Student: How does a nanobody grip a site made mostly of beta strands, where greasy side chains lie alongside polar backbone groups?

Tutor: In principle it must cover the former and find hydrogen-bond partners for the latter. Our target is a cupin domain-containing protein from a Deltaproteobacteria bacterium. All structures and binding effects here are computed estimates, untested by experiment.

Student: The target sequence is: MTRDDRPLGNVANKLLFENELVRVWEMDLAPGERSDLHRHDLPYLLCVLEGSRVDAEIEGSGRVELPVQPGSVFFVPPGATETAINPSGERFREILIELKQASGIGAGFAAANVPAPPIARG

The starting nanobody, numbered sequentially rather than by an antibody scheme, is: QVQLQESGGGLVMTGGSLRLSCAVSGRHFGIGQRAWFRQAPGKEREFVSGMNALTGRTYSADSVKDRFTISRDKTKNTVYLQMNSLKPEDTAVYYCAALYFSPLGGEIRESFVNYWGQGTQVTVSS

Here is the predicted structure of the unmutated complex.
Amino acid sequence: MTRDDRPLGNVANKLLFENELVRVWEMDLAPGERSDLHRHDLPYLLCVLEGSRVDAEIEGSGRVELPVQPGSVFFVPPGATETAINPSGERFREILIELKQASGIGAGFAAANVPAPPIARG
Amino acid sequence: QVQLQESGGGLVMTGGSLRLSCAVSGRHFGIGQRAWFRQAPGKEREFVSGMNALTGRTYSADSVKDRFTISRDKTKNTVYLQMNSLKPEDTAVYYCAALYFSPLGGEIRESFVNYWGQGTQVTVSS
């Protein structure tokens, strides 16, 4: 397993909003563009505004490919160090909403708001 | 990298039961969803049952929802498919699947699967 020694950047391009509950970013990748190497210390929602595909090269786990469309929303667990890649010929934009836990007083924050996916039809 | 390994397939009589297992090996970070798909001869691969790895909630295709149950063992990072009341039409190669990106509000589609196992054959005889 090859260690990546590149310095870590931010999880996305532009910070949009932050309070004690959330930190909200925009990622904007031109065709073929790669993000900085970054680490996700928080679970997050990935909300696609524009584009058809985004991949992640995850340190130690390889590359994962994700087809998307405007309006797609995904939950992503914390812990990965990764680079995002737009391998398509069109612009990719997303809103990335990091989910904070309550401070160490009074316990951790449950991820109870993840909606159940609909029953897939066979 | 991340690899999924199915086991537990085989030949079983109509009305019988079988439990499939899927273990994850390699370095991975909290996979968001786990699922089973199957592909019968001459048919497209179809969703069978899935589980949200965070909440533990499970979902199954209508054709199996009263007969198949997905479950997990968190300590071994292993997912199971308990198949009861098996019918000949359940004959298929069963694939373990994992999704790192967990879609919200959408159907679990084959195209969202980030990691596949190699499959295990289940044959249900009359």

Here is a claim: the F29R/L104K variant and this starting binder bind about equally. True or false?

Tutor: False; predicted binding is far worse. Binder F29, in CDR1, rests on target I58, G79 and A80. Binder L104, in CDR3, lies against target V73, F74, F75 and P115. The variant has no reliable pose. Charges probably suit these nonpolar patches badly, though either replacement could be responsible. The start remains the parent sequence, our best design so far.

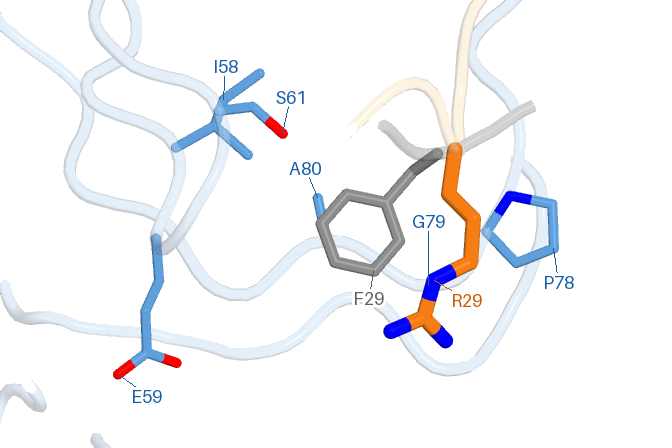
F29R overlaid on the parent's pose near target I58, G79 and A80, with the old side chain gray, the new orange and the target blue. Throughout, dashed lines are the polar contacts of just the one model drawn; the text follows the consensus of the predictions, so the two can differ.

Student: With S111M, does the binder become less sticky?

Tutor: Yes, much less, by prediction. This CDR3 serine only grazes target P67, yet methionine leaves the placement uncertain. So little contact cannot explain so large a loss.

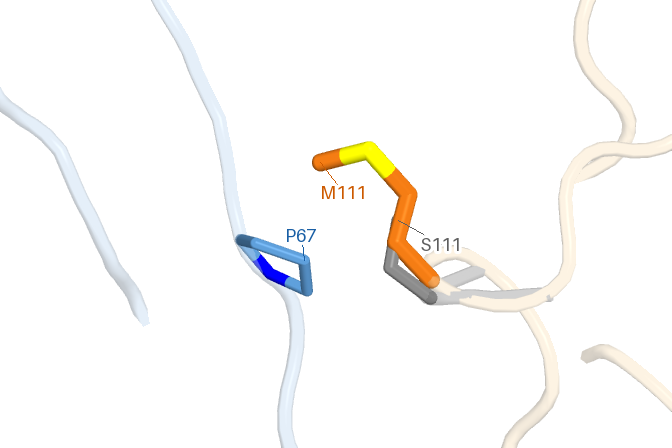
S111M overlaid on the parent's pose beside target P67.

Student: Does N52D/G105S give better affinity than the parent sequence?

Tutor: Yes, better predicted affinity, and both replacements are kept. Binder G105, in CDR3, only brushes target P118, whereas serine hydrogen-bonds to the backbone of target G71 and V73. Position 52, in CDR2, stays peripheral. Satisfying the strand's polar groups plausibly helps, but the pose also shifts, so serine cannot take sole credit.

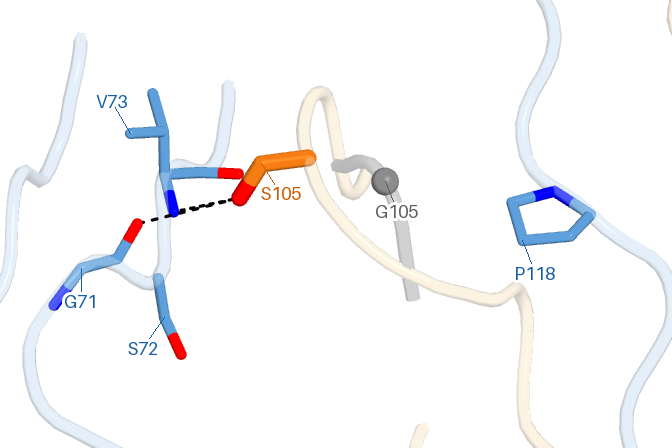
G105S with target G71, S72 and V73.

Student: What's the binding outcome of S102G/R109Q?

Tutor: A large predicted reduction. In CDR3, S102 packs against target F75 and pairs with its backbone, while R109 scarcely reaches target A120. No convincing complex emerges. Glycine may loosen the loop, but the two effects are inseparable.

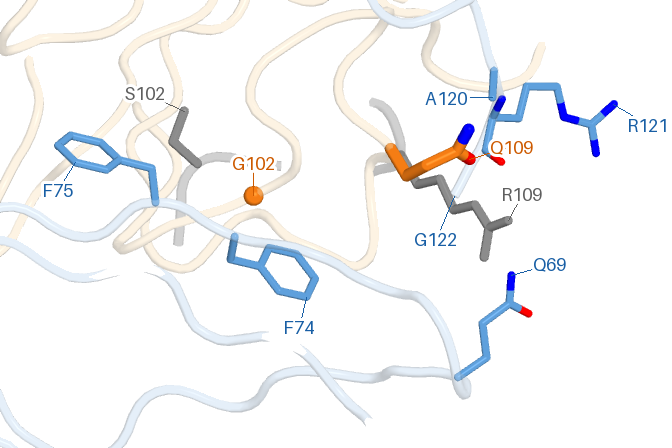
S102G/R109Q overlaid on the parent's pose near target F75 and A120.

Student: Is the binder improved by F112V?

Tutor: It appears not; modeled binding worsens sharply. This CDR3 phenylalanine covers target P67 and F74, and the variant finds no dependable pose. Short, branched valine may neither span that patch nor support the loop.

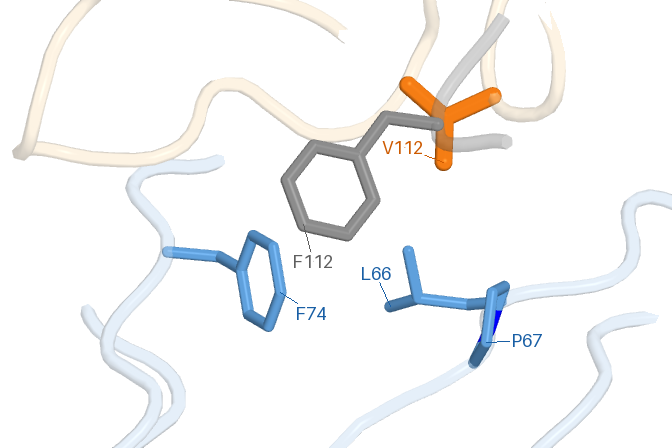
F112V near target L66, P67 and F74.

Student: Does T55I/F112Q weaken the interaction?

Tutor: No, it is predicted to be essentially unaffected, and the parent sequence stays. Binder T55, in CDR2, meets target A110, while isoleucine makes no lasting contact. Binder Q112 only skims target F74. The pose moves, and the contacts don't explain why these losses are tolerated.

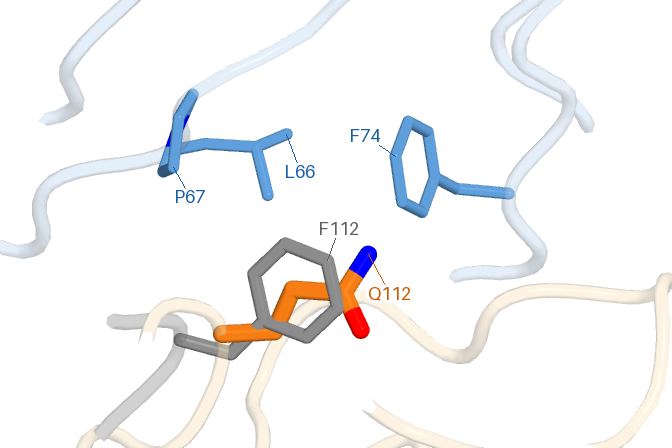
F112Q near target L66, P67 and F74.

Student: Claim: Y100I/F101Y and the parent sequence bind about equally. True or false?

Tutor: False; the variant is predicted to bind better, and becomes the parent sequence. In CDR3, Y101 keeps phenylalanine's contacts with target L46, L66, F74 and V76. Binder Y100 touches target I58, V64, V76 and A80 and hydrogen-bonds to E82, but isoleucine retains only V64. The pose adjusts, bringing binder F29 onto target A80 and binder L104 onto target F74. The overall fit may improve, through either replacement or both.

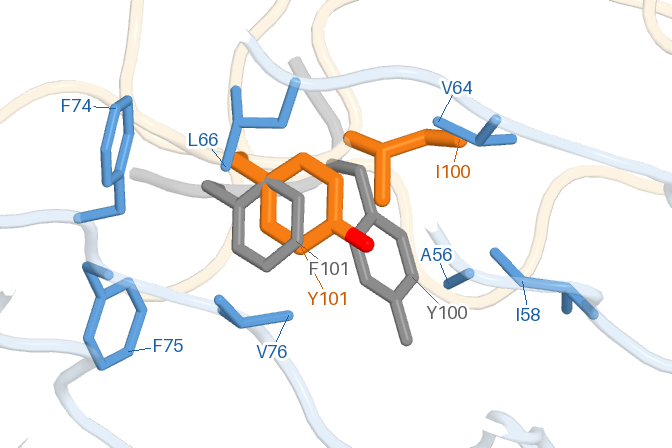
Y100I/F101Y among target V64, L66, F74 and V76.

Student: With S102Y/L104V, is the binder less sticky?

Tutor: Yes, it is expected to be. Both CDR3 backbone hydrogen bonds survive a shift in pose, and Y102 still lies against target F75. However, V104 reaches only target V73, where leucine also covers F74 and F75. That shorter reach is a plausible cause, though not an isolated one.

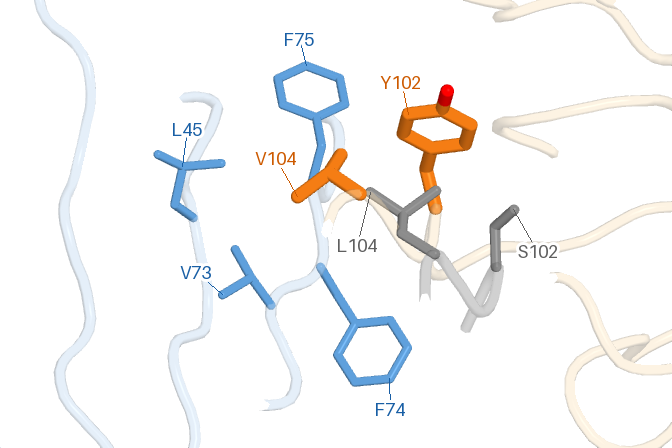
S102Y/L104V against target V73, F74 and F75.

Student: Does I31L/P103V give better affinity?

Tutor: No, far poorer computed affinity. CDR1 position 31 still grazes target P77, and CDR3 position 103 still meets target F74, although the pose moves. The contacts explain little. Proline's rigidity or isoleucine's shape may help organize these loops.

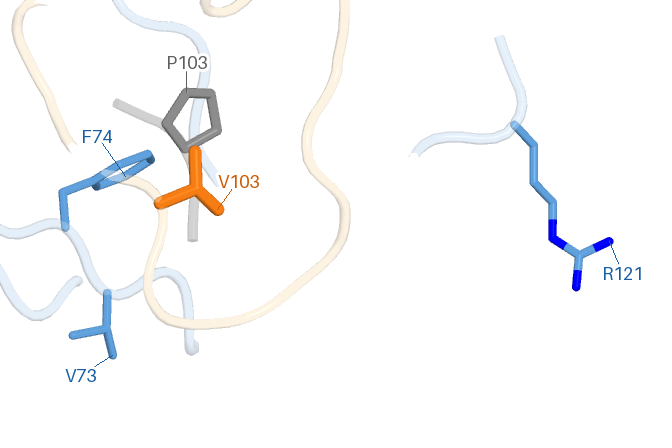
P103V near target V73 and F74.

Student: What's the binding outcome of Y101G?

Tutor: A steep predicted reduction, with no trustworthy pose. Glycine removes the whole side chain that covers target L46, L66, F74 and V76. This hydrophobic cluster apparently needs something large to fill it.

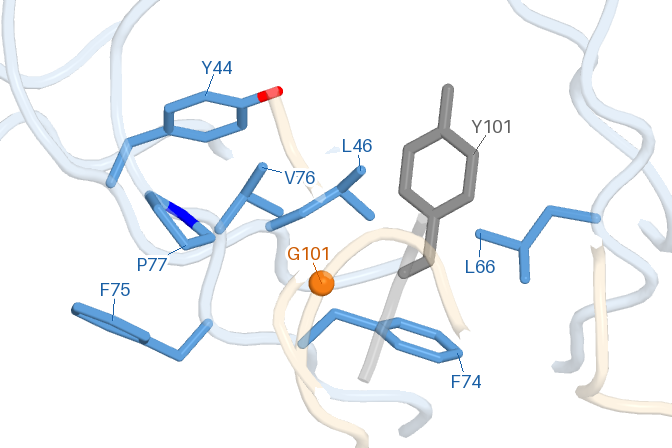
Y101G by target L46, L66, F74 and V76.

Student: Is the binder improved by L54M?

Tutor: It appears so in the model, and M54 is carried forward. In CDR2, leucine contacts target F75, while methionine also reaches V76 and P77. Its longer, flexible chain probably follows this nonpolar surface better, even though binder L104 loses target F74.

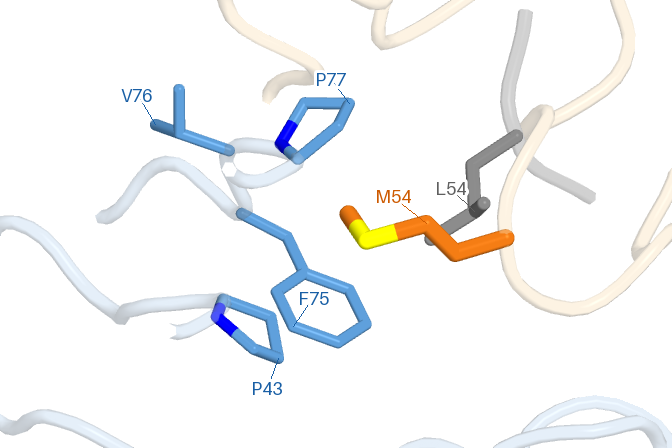
L54M along target F75, V76 and P77.

Student: Does G106N/S111D weaken the interaction?

Tutor: Yes, the prediction is weaker binding. CDR3 position 106 has no persistent contact either way, and D111 now presses on target P67, a poor partner for a charge. As the pose shifts, binder M54 loses target V76, binder L104 loses target F75, and binder S105 loses its bond to target G71. Either replacement may disturb the loop.

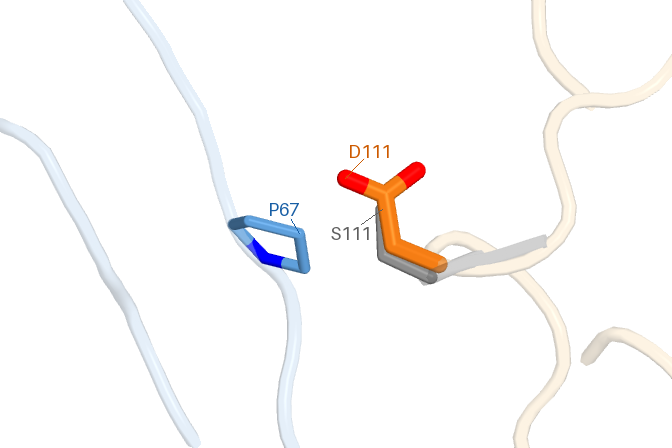
S111D beside target P67.

Student: Claim: I31V and the parent sequence bind about equally. True or false?

Tutor: False; modeled binding is worse. Both side chains just brush target P77, so the contacts offer no explanation. Isoleucine's extra carbon might support packing within the binder.

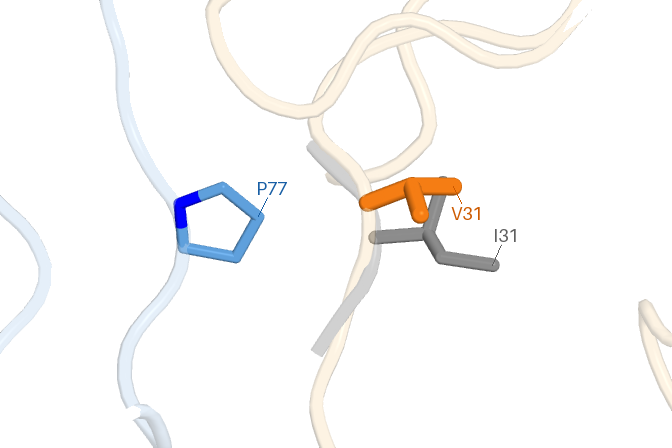
I31V near target P77.

Student: With G30L, does the binder become less sticky?

Tutor: No, it is predicted to become stickier, so L30 joins the parent sequence. This CDR1 glycine hardly touches target P77 and P78, whereas leucine settles against target A80. Binder R27 also gains a hydrogen bond to target S61. Covering more nonpolar surface probably helps, perhaps by steadying CDR1 too.

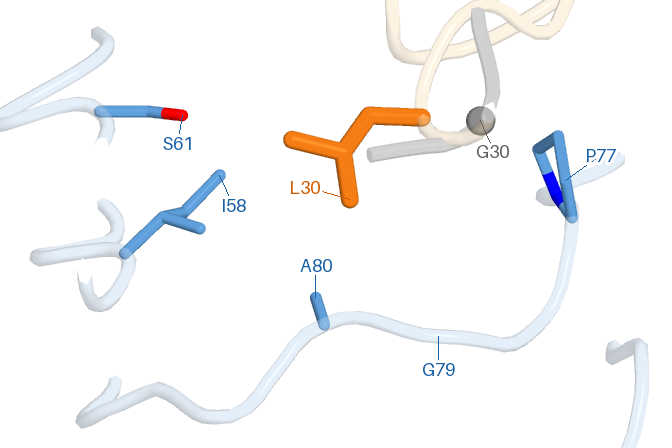
G30L near target S61, P77 and A80.

Student: Does L104E/S111L give better affinity?

Tutor: No, much poorer predicted affinity. Binder E104 keeps the backbone bond to target V73 but loses leucine's packing against V73 and F75. Binder S105 loses its bonds to target G71 and V73, while binder L111 gains contact with target P67. A carboxylate likely suits this greasy strand poorly, but enlarging position 111 is also suspect, given S111M.

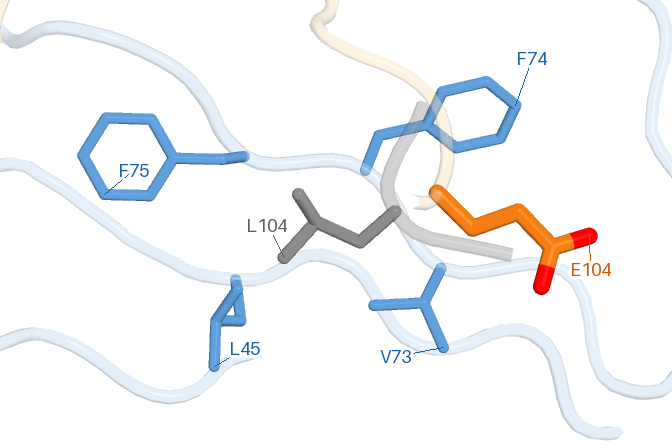
L104E beside target V73, F74 and F75.

Student: What's the binding outcome of D52E/S102D?

Tutor: A predicted reduction. Binder position 52 trades a faint contact with target F75 for one with P117, and binder M54 loses target V76. Binder D102 keeps serine's backbone bond and packing with target F75. Charge beside that ring may be costly, though neither replacement is isolated.

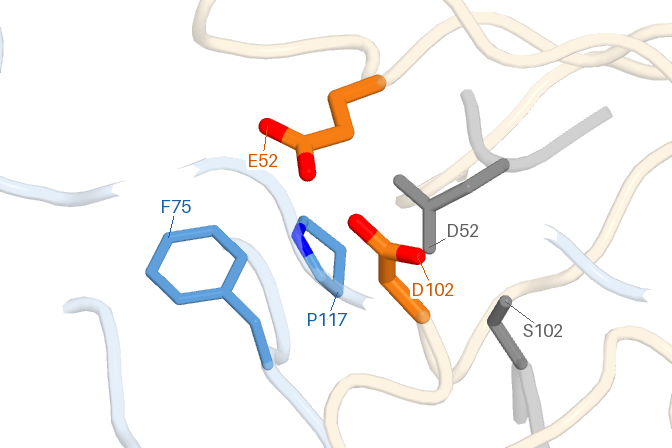
D52E/S102D near target F75 and P117.

Student: Is the binder improved by Y101K/S102G?

Tutor: It appears not; computed binding worsens. Binder K101 still reaches target L46, L66, F74 and V76, but loses V64. Binder G102 keeps the backbone bond to target F75 without packing against it. Lysine's carbon chain may partly substitute for the ring, at the price of a charge among hydrophobic residues, and glycine may contribute to the loss.

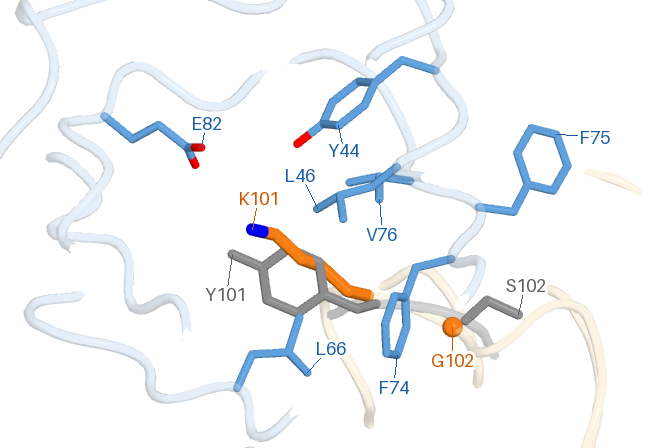
Y101K/S102G among target L46, L66, F74, F75 and V76.

Student: Does F112Q alone weaken the interaction?

Tutor: Yes, according to the prediction. Glutamine gives up the ring's packing against target P67 and F74, only grazing the latter, and binder S105 stops packing against target V73. The ring seems useful here. The earlier neutral result included T55I and a different parent sequence, so context may matter.

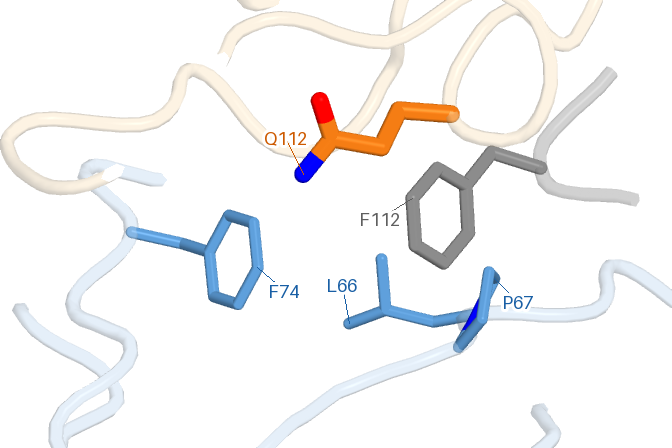
F112Q by target L66, P67 and F74.

Student: Which design is best overall?

Tutor: The one carrying G30L/N52D/L54M/Y100I/F101Y/G105S, predicted to bind far better than the start, with a confidently modeled interface.

Its sequence is: QVQLQESGGGLVMTGGSLRLSCAVSGRHFLIGQRAWFRQAPGKEREFVSGMDAMTGRTYSADSVKDRFTISRDKTKNTVYLQMNSLKPEDTAVYYCAALIYSPLSGEIRESFVNYWGQGTQVTVSS

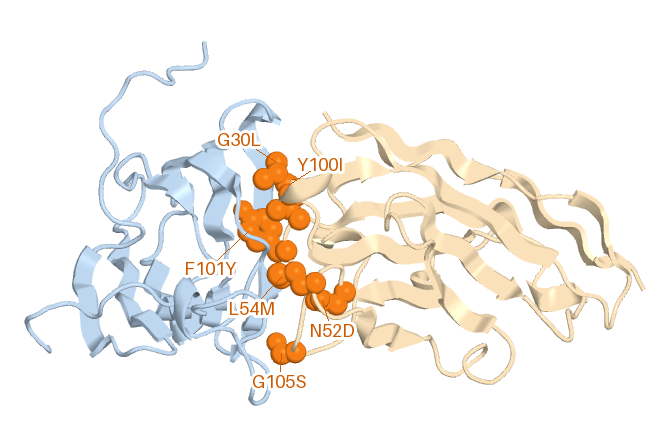
The final complex, with the target pale blue, the binder pale orange and the changed side chains as orange spheres.

Student: What does this target want from a binder?

Tutor: The predictions favor a CDR3 that pairs with the target strand, through backbone bonds from binder 102 to target F75 and binder 104 to target V73, with binder S105 bonding to target G71 and V73. They favor a large aromatic at binder 101 over target L46, V64, L66, F74 and V76, and phenylalanine at binder 112 over target P67 and F74. Around this core, binder M54 covers target F75 to P77, and binder L30 covers target A80.

They disfavor stripping away the side chain at binder 101, enlarging binder S111 or trimming binder I31, even though the last two hardly touch the target. More tentatively, because the evidence comes from paired replacements, they favor keeping binder F29, S102, P103 and L104, and avoiding new charges against the hydrophobic surface.